The target was an RNA 2',3'-cyclic phosphodiesterase from Niveibacterium. The binding site ran along one of its helices and across the neighbouring strands and loops, and the binder was a 70-residue minibinder with three helices and a long, acidic loop after the first. All structures and binding effects described here were predicted by computation, not measured.

Target sequence: MGSPEAASRLFFALWPTERAAKALASMRDDASLVRAGRAMPTDSLHCTLAFVGDQDAASLGRLMTVAAVVRGGSFDVRFDQLNHWPHNRIVWAGMSAVPPALVRLASQLHAGLHSAGFGPLAPLTMPHITLLRHARPEGVLPEPDPAAWCCAEFVLACAAKKEASSSRYEVLARWPLAGGGE

Starting binder: MTEEEKEDKLFMDLIKALAKPLQEYQHEKSDEKDLEPEEDPKFIKFKNKMLRKYLKENPDKLKEYKELIQ

The two are predicted to dock like this:
């Protein structure tokens, strides 16, 4: 009798639509950034809501239960800033205005994860999308054309197994956010 | 105010209070690791320090936060 498989680097996230991912890729690929670092693949771009880490198969079931009771409506996001963190060498997209509904979603996940025994976890305080790693940009970062989309779901993802694809991540499950787009 | 609205307000206040110190956070040490902020122990420690400082300075928020995570 085999055991369910453990998963590495689990996290909950907002995943951009194909159109939004292309907009983020255009930010990443700005001419001034072309040699600044290593580009994240377009299909790996995401906004983490809660990082859980390495977990065994039993913990996956508990994570699914936490996600299933989250409630909330869809909301729009608009990533309109480029930033650089020198200490871990990333260039990332940020938001000048964080939507309250995003905060609500992240706070439910935070509380639910803590109640289910996943902790201690600090709450989400800086929503971002990593665009470049090993990044040492020179000069002032460009002002990007914004990337925006309607978040109608959130996902649970993990690090991809090396044989599965060129993608860095695998989406394990999705949960809808009510009232999306109508 | 509903419980949902109270939770939203608490976390919006946390985001507002911590946004600038977290965005300006810089550690001068060179580090070979290529970590997301959520995985970086030094950033996590700094974020928790700022969170604890904010909650200590705002006892009503501390009470609300503890009730939320129980």
């Amino acid at each position: 009798m085999g055991s369910p498989e453990a998963a590495s680097r689990l996290f909950f996230a907002l995943w951009p639509t194909e159109r939004a991912a292309k907009a983020l890729a255009s930010m990443r690929d700005d001419a001034s950034l072309v040699r600044a670092g290593r580009a994240m693949p377009t299909d790996s771009l995401h906004c983490t809501l809660a990082f859980v880490g390495d977990q065994d198969a039993a913990s996956l079931g508990r994570l699914m239960t936490v996600a299933a009771v989250v409630r909330g409506g869809s909301f729009d996001v608009r990533f309109d800033q480029l930033n650089h963190w020198p200490h871990n060498r990333i260039v990332w997209a940020g938001m000048s205005a964080v939507p309250p509904a995003l905060v609500r979603l992240a706070s439910q996940l935070h509380a639910g994860l803590h109640s289910a025994g996943f902790g201690p976890l600090a709450p989400l305080t800086m929503p971002h999308i990593t665009l470049l790693r090993h990044a040492r940009p020179e000069g002032v970062l460009p002002e990007p054309d914004p990337a925006a989309w309607c978040c109608a779901e959130f996902v649970l993802a993990c690090a991809a197994k090396k044989e599965a694809s060129s993608s860095r991540y695998e989406v394990l499950a999705r949960w809808p956010l009510a009232g999306g787009g109508e | 105010m509903t419980e949902e609205e109270k939770e939203d307000k608490l976390f919006m206040d946390l985001i507002k209070a911590l946004a600038k110190p977290l965005q300006e956070y810089q550690h001068e040490k060179s580090d070979e690791k290529d970590l997301e902020p959520e995985e970086d122990p030094k950033f996590i420690k700094f974020k928790n320090k700022m969170l604890r400082k904010y909650l200590k300075e705002n006892p009503d928020k501390l009470k609300e936060y503890k009730e939320l995570i129980q």

In the starting model, the binder's first helix lay against target Val103 and Arg104, while its loop reached target Arg9, His128 and Arg133. Each variant was built on, and compared with, the best design up to that point, called the reference.

Glu38Met, in the binder's loop, ranked worse. The glutamate had packed against target Thr48 and Phe51, but with methionine the complex could not be modelled reliably. Since the side chains are similar in length, the loss of a polar tip may have been the problem.

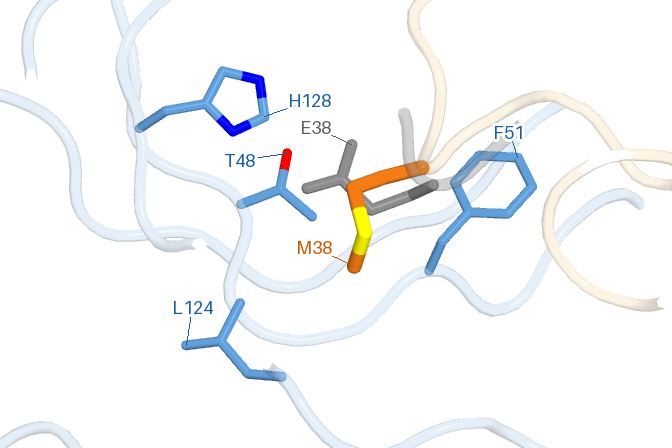
Glu38Met near target Thr48, Phe51, Leu124 and His128, with the old side chain gray, the new one orange and target residues blue. Here and below, any dashes link polar atoms that lie close in one sampled model; the text follows the consensus of the predictions, so the two can differ.

With Leu51Glu in the second helix, predicted affinity fell. The leucine had rested on target Pro123, and the variant had no dependable placement. A proline ring offers a carboxylate no hydrogen bond, so this contact probably needed a nonpolar partner.

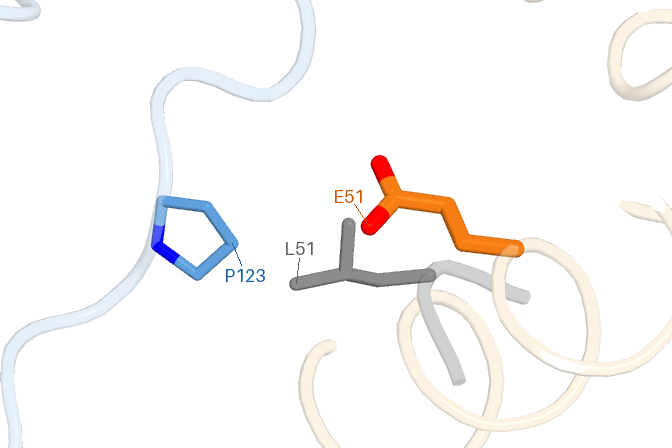
Leu51Glu beside target Pro123.

The combination of Glu4Asp, Glu32Gln, Asp34Glu and Glu36Asp scored below the reference. Binder Glu4 had formed a salt bridge with target Arg104, while Asp34 and Glu36 had both paired with target Arg133; Glu32 only grazed target Arg89. The variant's binding mode was uncertain. The acid swaps kept charge but altered reach, a plausible cost that could not be assigned to any one of them.

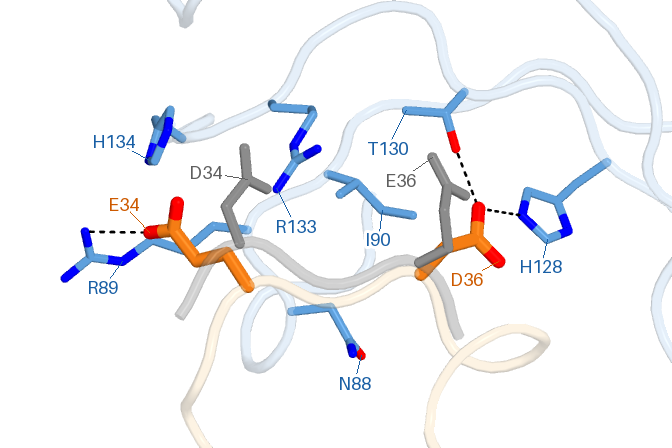
Asp34Glu and Glu36Asp among target Arg89, His128, Thr130, Arg133 and His134.

Asn48Asp, in the second helix, left the ranking about the same and was not kept. The asparagine had only brushed target Ala122 and the aspartate made no lasting contact, so there was apparently little to lose.

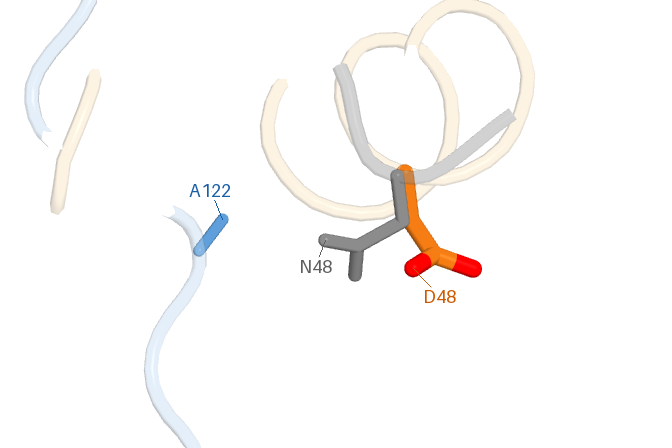
Asn48Asp next to target Ala122.

His27Asn, at the end of the first helix, ranked far better and became the reference. The histidine had lightly touched target His87, and the asparagine was just as loosely associated with target His84 and Pro86. The gains appeared nearby, where binder Gln26 hydrogen-bonded to target Asn88 and the backbone of binder Glu28 to target His87. Binder Asp8 also picked up target Pro100, while Met12 and Leu18 lost some packing. A small polar residue may have let the helix end settle against this target loop.

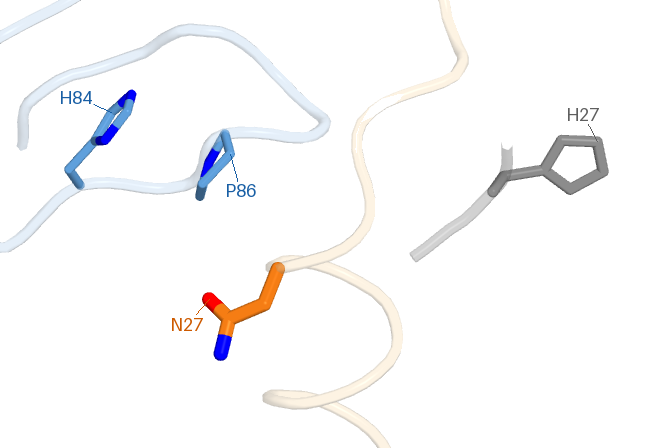
His27Asn near target His84 and Pro86, with the old binder laid onto the new pose.

A variant carrying Glu7Ile, Asn27Ile, Asp34Gly and Glu36Asp was predicted to bind far more weakly. Neither isoleucine held a steady contact, whereas Glu7 had packed on target Arg104. In the reference, Asp34 had a salt bridge to target Arg89 and a hydrogen bond to target His134, but glycine retained only the backbone bond to target Arg133. Asp36 lost the bond to target His128. The thinner polar network offered a likely explanation, though no substitution was isolated.

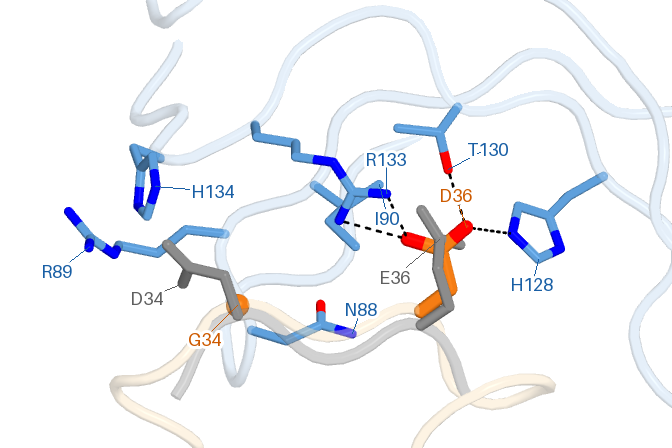
Glu36Asp and Asp34Gly with target Arg89, His128, Thr130, Arg133 and His134.

Tyr25Thr, Asp34Tyr, Lys47Tyr and Tyr65Met together ranked far worse. Binder Tyr25 had packed on target His87, Asp34 had paired with target Arg89, and Lys47 had hydrogen-bonded to target Thr125 and the backbone of Pro123. Tyr65 had been peripheral. No credible complex emerged, perhaps because aromatic rings could not stand in for two well-placed charges, although the other substitutions may have contributed.

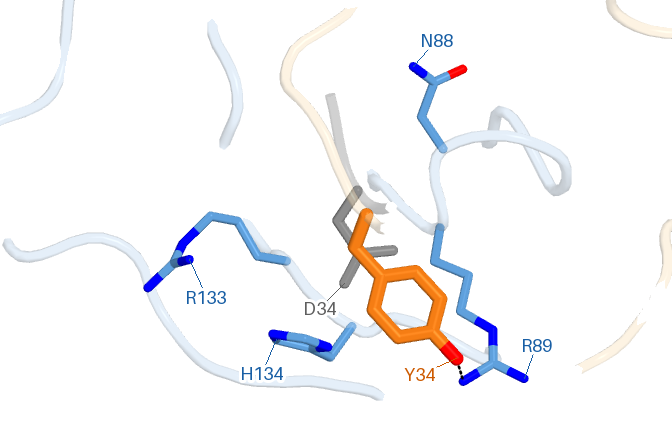
Asp34Tyr among target Asn88, Arg89, Arg133 and His134.

Predicted affinity fell sharply with Pro37Ala. This loop proline had nestled against target Trp85, Asn88 and His128, and without it the binder's position was unresolved. Proline both presents a compact ring for packing and restricts the backbone, so alanine may have cost contact surface and loosened the loop at once.

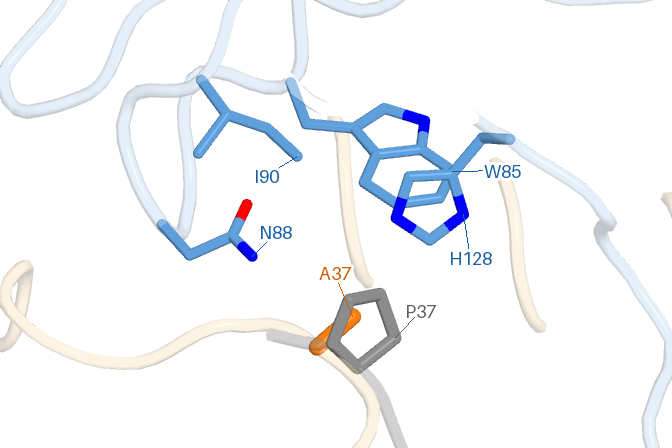
Pro37Ala against target Trp85, Asn88, Ile90 and His128.

The set Leu22Ile, Lys29Gln, Asp34Glu and Glu38Ile was far inferior by the score, and its docking was unreliable. Binder Leu22, Lys29 and Glu38 had made only glancing contacts, whereas Asp34 was closely engaged with target Arg89, Arg133 and His134. That made the lengthened acid a reasonable suspect, but the branched isoleucines could also have disturbed the helix or loop.

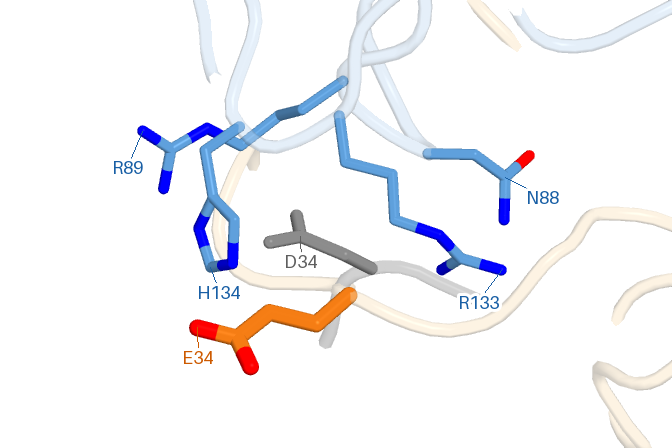
Asp34Glu with target Asn88, Arg89, Arg133 and His134.

Asn27Met scored far below the reference. Methionine packed on target Pro86, which asparagine had merely skimmed, and binder Phe11 and Met12 gained contacts too. However, the bond from the binder's Glu28 backbone to target His87 disappeared, as did the salt bridge from binder Asp34 to target Arg89. As with the original histidine, a larger side chain seemed to suit the surrounding polar contacts less well.

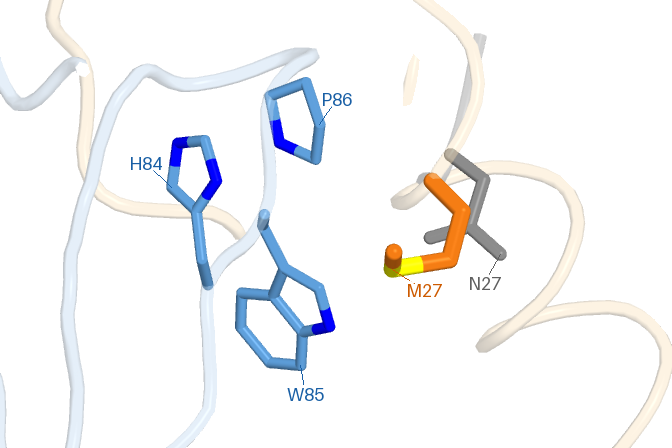
Asn27Met beside target His84, Trp85 and Pro86.

Gln26Met was predicted to bind more tightly and was carried forward as the reference. The glutamine had packed on target Trp85, shared a backbone-to-backbone hydrogen bond with target His87 and bonded to target Asn88. Methionine gave up the Asn88 bond but kept the other contacts and added packing on His87. A flexible nonpolar side chain probably suited these aromatic rings better than an amide did.

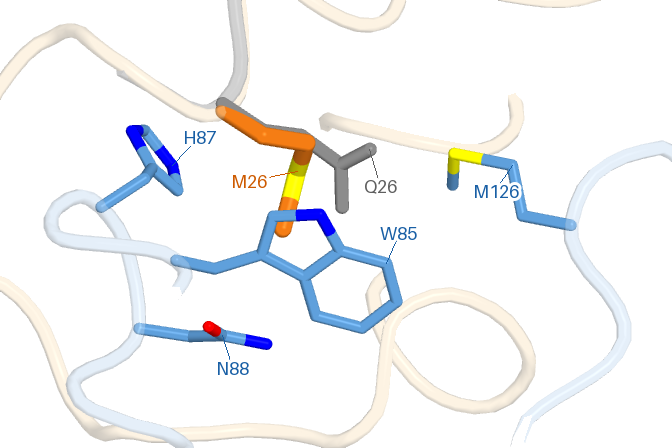
Gln26Met with target Trp85, His87, Asn88 and Met126.

Lys29Glu, early in the binder's loop, scored level with the reference and was set aside. Both side chains sat at the fringe of target Pro86 and His87. The glutamate also approached target Arg136, but without forming a salt bridge, which may be why reversing the charge did so little.

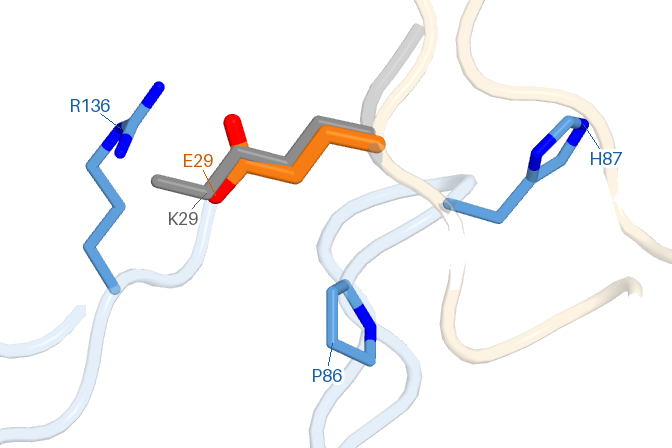
Lys29Glu near target Pro86, His87 and Arg136.

With Leu22Trp, Tyr25Met, Leu68Phe and Ile69Glu, the design ranked far worse. Trp22 packed on target Met126 where leucine had used Thr125, and Phe68 gained packing on target Ser107 and Ala111. Against that, Met25 lost the tyrosine's close hold on target His87, and Glu69 lost the isoleucine's packing on target His114 and its backbone bonds to His114 and Ser115. The added aromatic bulk apparently did not compensate, though the individual effects were inseparable.

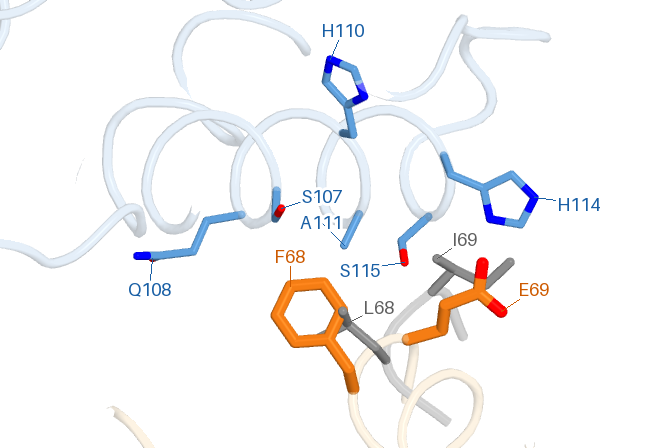
Ile69Glu and Leu68Phe along target Ser107, Ala111, His114 and Ser115.

Combining Glu36Asp, Glu39Asp, Tyr65Phe and Leu68Phe brought a large fall in predicted affinity. Asp36 touched target His128 without hydrogen-bonding to it, and Asp39 exchanged the salt bridge with target Arg9 for a bond to Thr48. Phe65, lacking the hydroxyl, lost the bond to target His110 and lay on Leu121, while Phe68 spread over the target helix. The variant as a whole appeared to trade specific polar contacts for less useful packing.

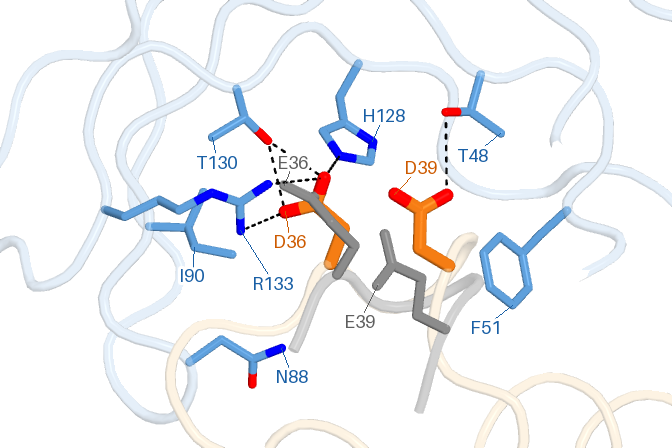
Glu36Asp and Glu39Asp with target Thr48, Phe51, His128, Thr130 and Arg133.

Ala19Arg, in the first helix, made no real difference to the ranking and was not retained. Neither residue contacted the target consistently. A salt bridge appeared between binder Glu7 and target Arg104, with no evident benefit.

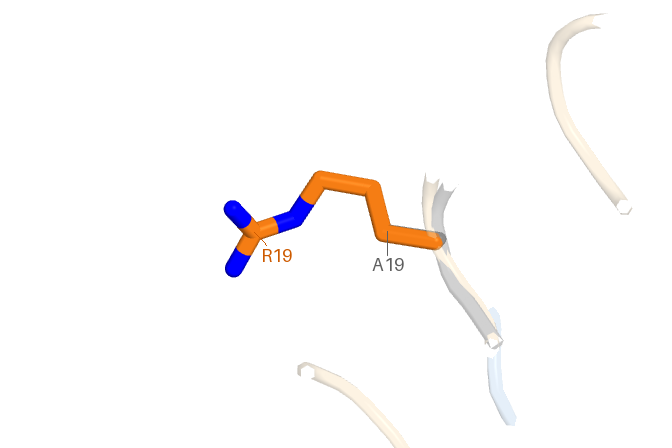
Ala19Arg, with no target residue close enough to be drawn.

Glu36Asp alone was far inferior by the score. The aspartate kept the hydrogen bond to target Thr130 and the salt bridge to Arg133, but again missed the bond to His128. Farther away, binder Tyr25 lost its packing on target His87 and Met26 its backbone bond there. Glutamate's extra methylene seemed necessary to reach all its partners without shifting the binder. This substitution could therefore have accounted for much of the loss in the earlier combinations containing it.

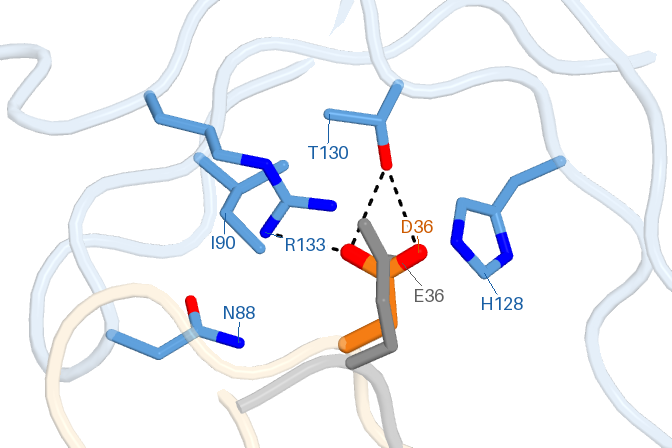
Glu36Asp with target His128, Thr130 and Arg133.

Tyr25Gln was predicted to bind much more weakly. The tyrosine had packed on target His87 and bonded to it through the backbone, while glutamine made only slight contact. Binder Phe11 also lost its packing on target Val103. Together with the methionine seen earlier, this suggested that a flexible chain was a poor substitute for a broad ring against the histidine.

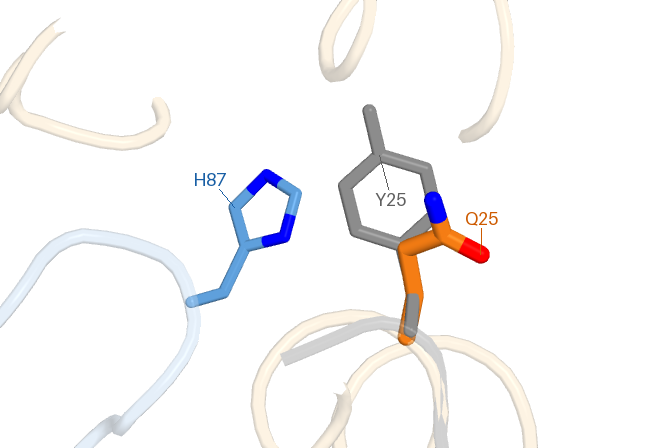
Tyr25Gln beside target His87.

Predicted affinity rose with Gln23Met, Lys29Glu, Glu38Gln and Leu62Lys, and this variant became the reference. Gln38 hydrogen-bonded to target Thr48 and packed on Thr48 and Phe51, which the glutamate had only brushed in the previous reference. Unlike the methionine tried there, glutamine remained polar while shedding the charge. Glu29 now formed a salt bridge with target Arg136, although that substitution had been neutral alone. Met23 and Lys62 had no persistent target contacts. The new polar interactions were plausible contributors, but credit belonged to the group.

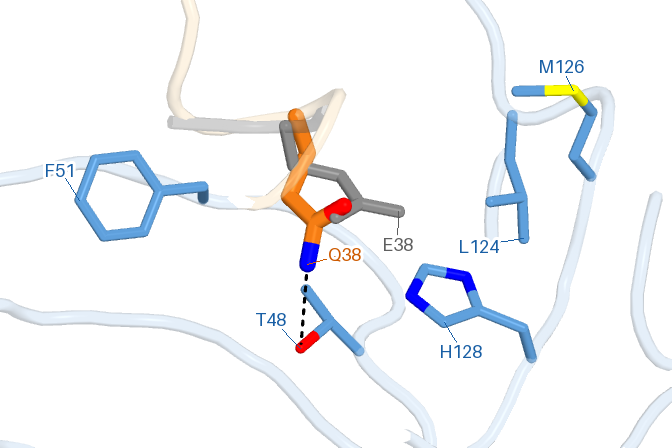
Glu38Gln with target Thr48, Phe51, Leu124, Met126 and His128.

That variant was the best overall. It carried Gln23Met, Gln26Met, His27Asn, Lys29Glu, Glu38Gln and Leu62Lys, ranked far better than the start and had a confidently predicted interface.

Final binder: MTEEEKEDKLFMDLIKALAKPLMEYMNEESDEKDLEPQEDPKFIKFKNKMLRKYLKENPDKKKEYKELIQ

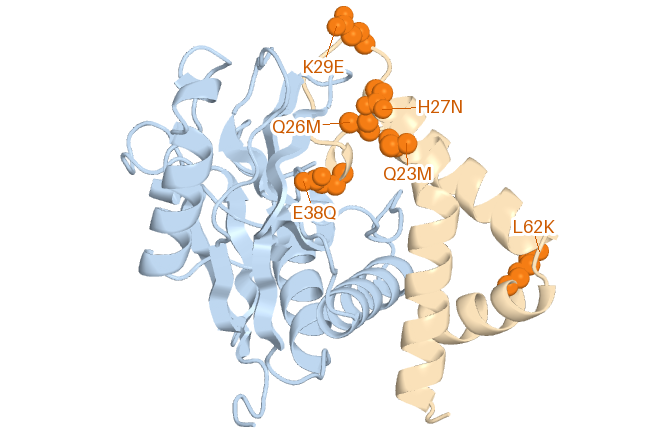
The final complex, with the target pale blue, the binder pale orange and side chains that differ from the start as orange spheres.

For this target, the predictions favored a precisely fitted end to the binder's first helix and the loop beyond it. Around target Trp85 and His87, that meant an aromatic Tyr25, a flexible nonpolar Met26 and a small polar Asn27. In the loop, it meant a full-length Glu36 spanning target His128, Thr130 and Arg133, followed by the rigid ring of Pro37. Binder Asp34 against target Arg89, Gln38 against Thr48 and Phe51, and Glu39 against Arg9 completed the network, though support for those choices came from contacts and combined substitutions.

Elsewhere, the favored design placed acidic Glu4 and Asp8 by target Arg104, hydrophobic Phe11 and Ile15 on target Val103, and Lys47 and Leu51 along target Ala122 and Pro123. Binder positions 19 and 48 tolerated the changes tried. The predictions argued against shortening Glu36, removing the ring at 25 or 37, putting methionine at 27 or 38, and placing an acid at 51. Extra packing was generally unrewarded when the surrounding polar network was lost with it.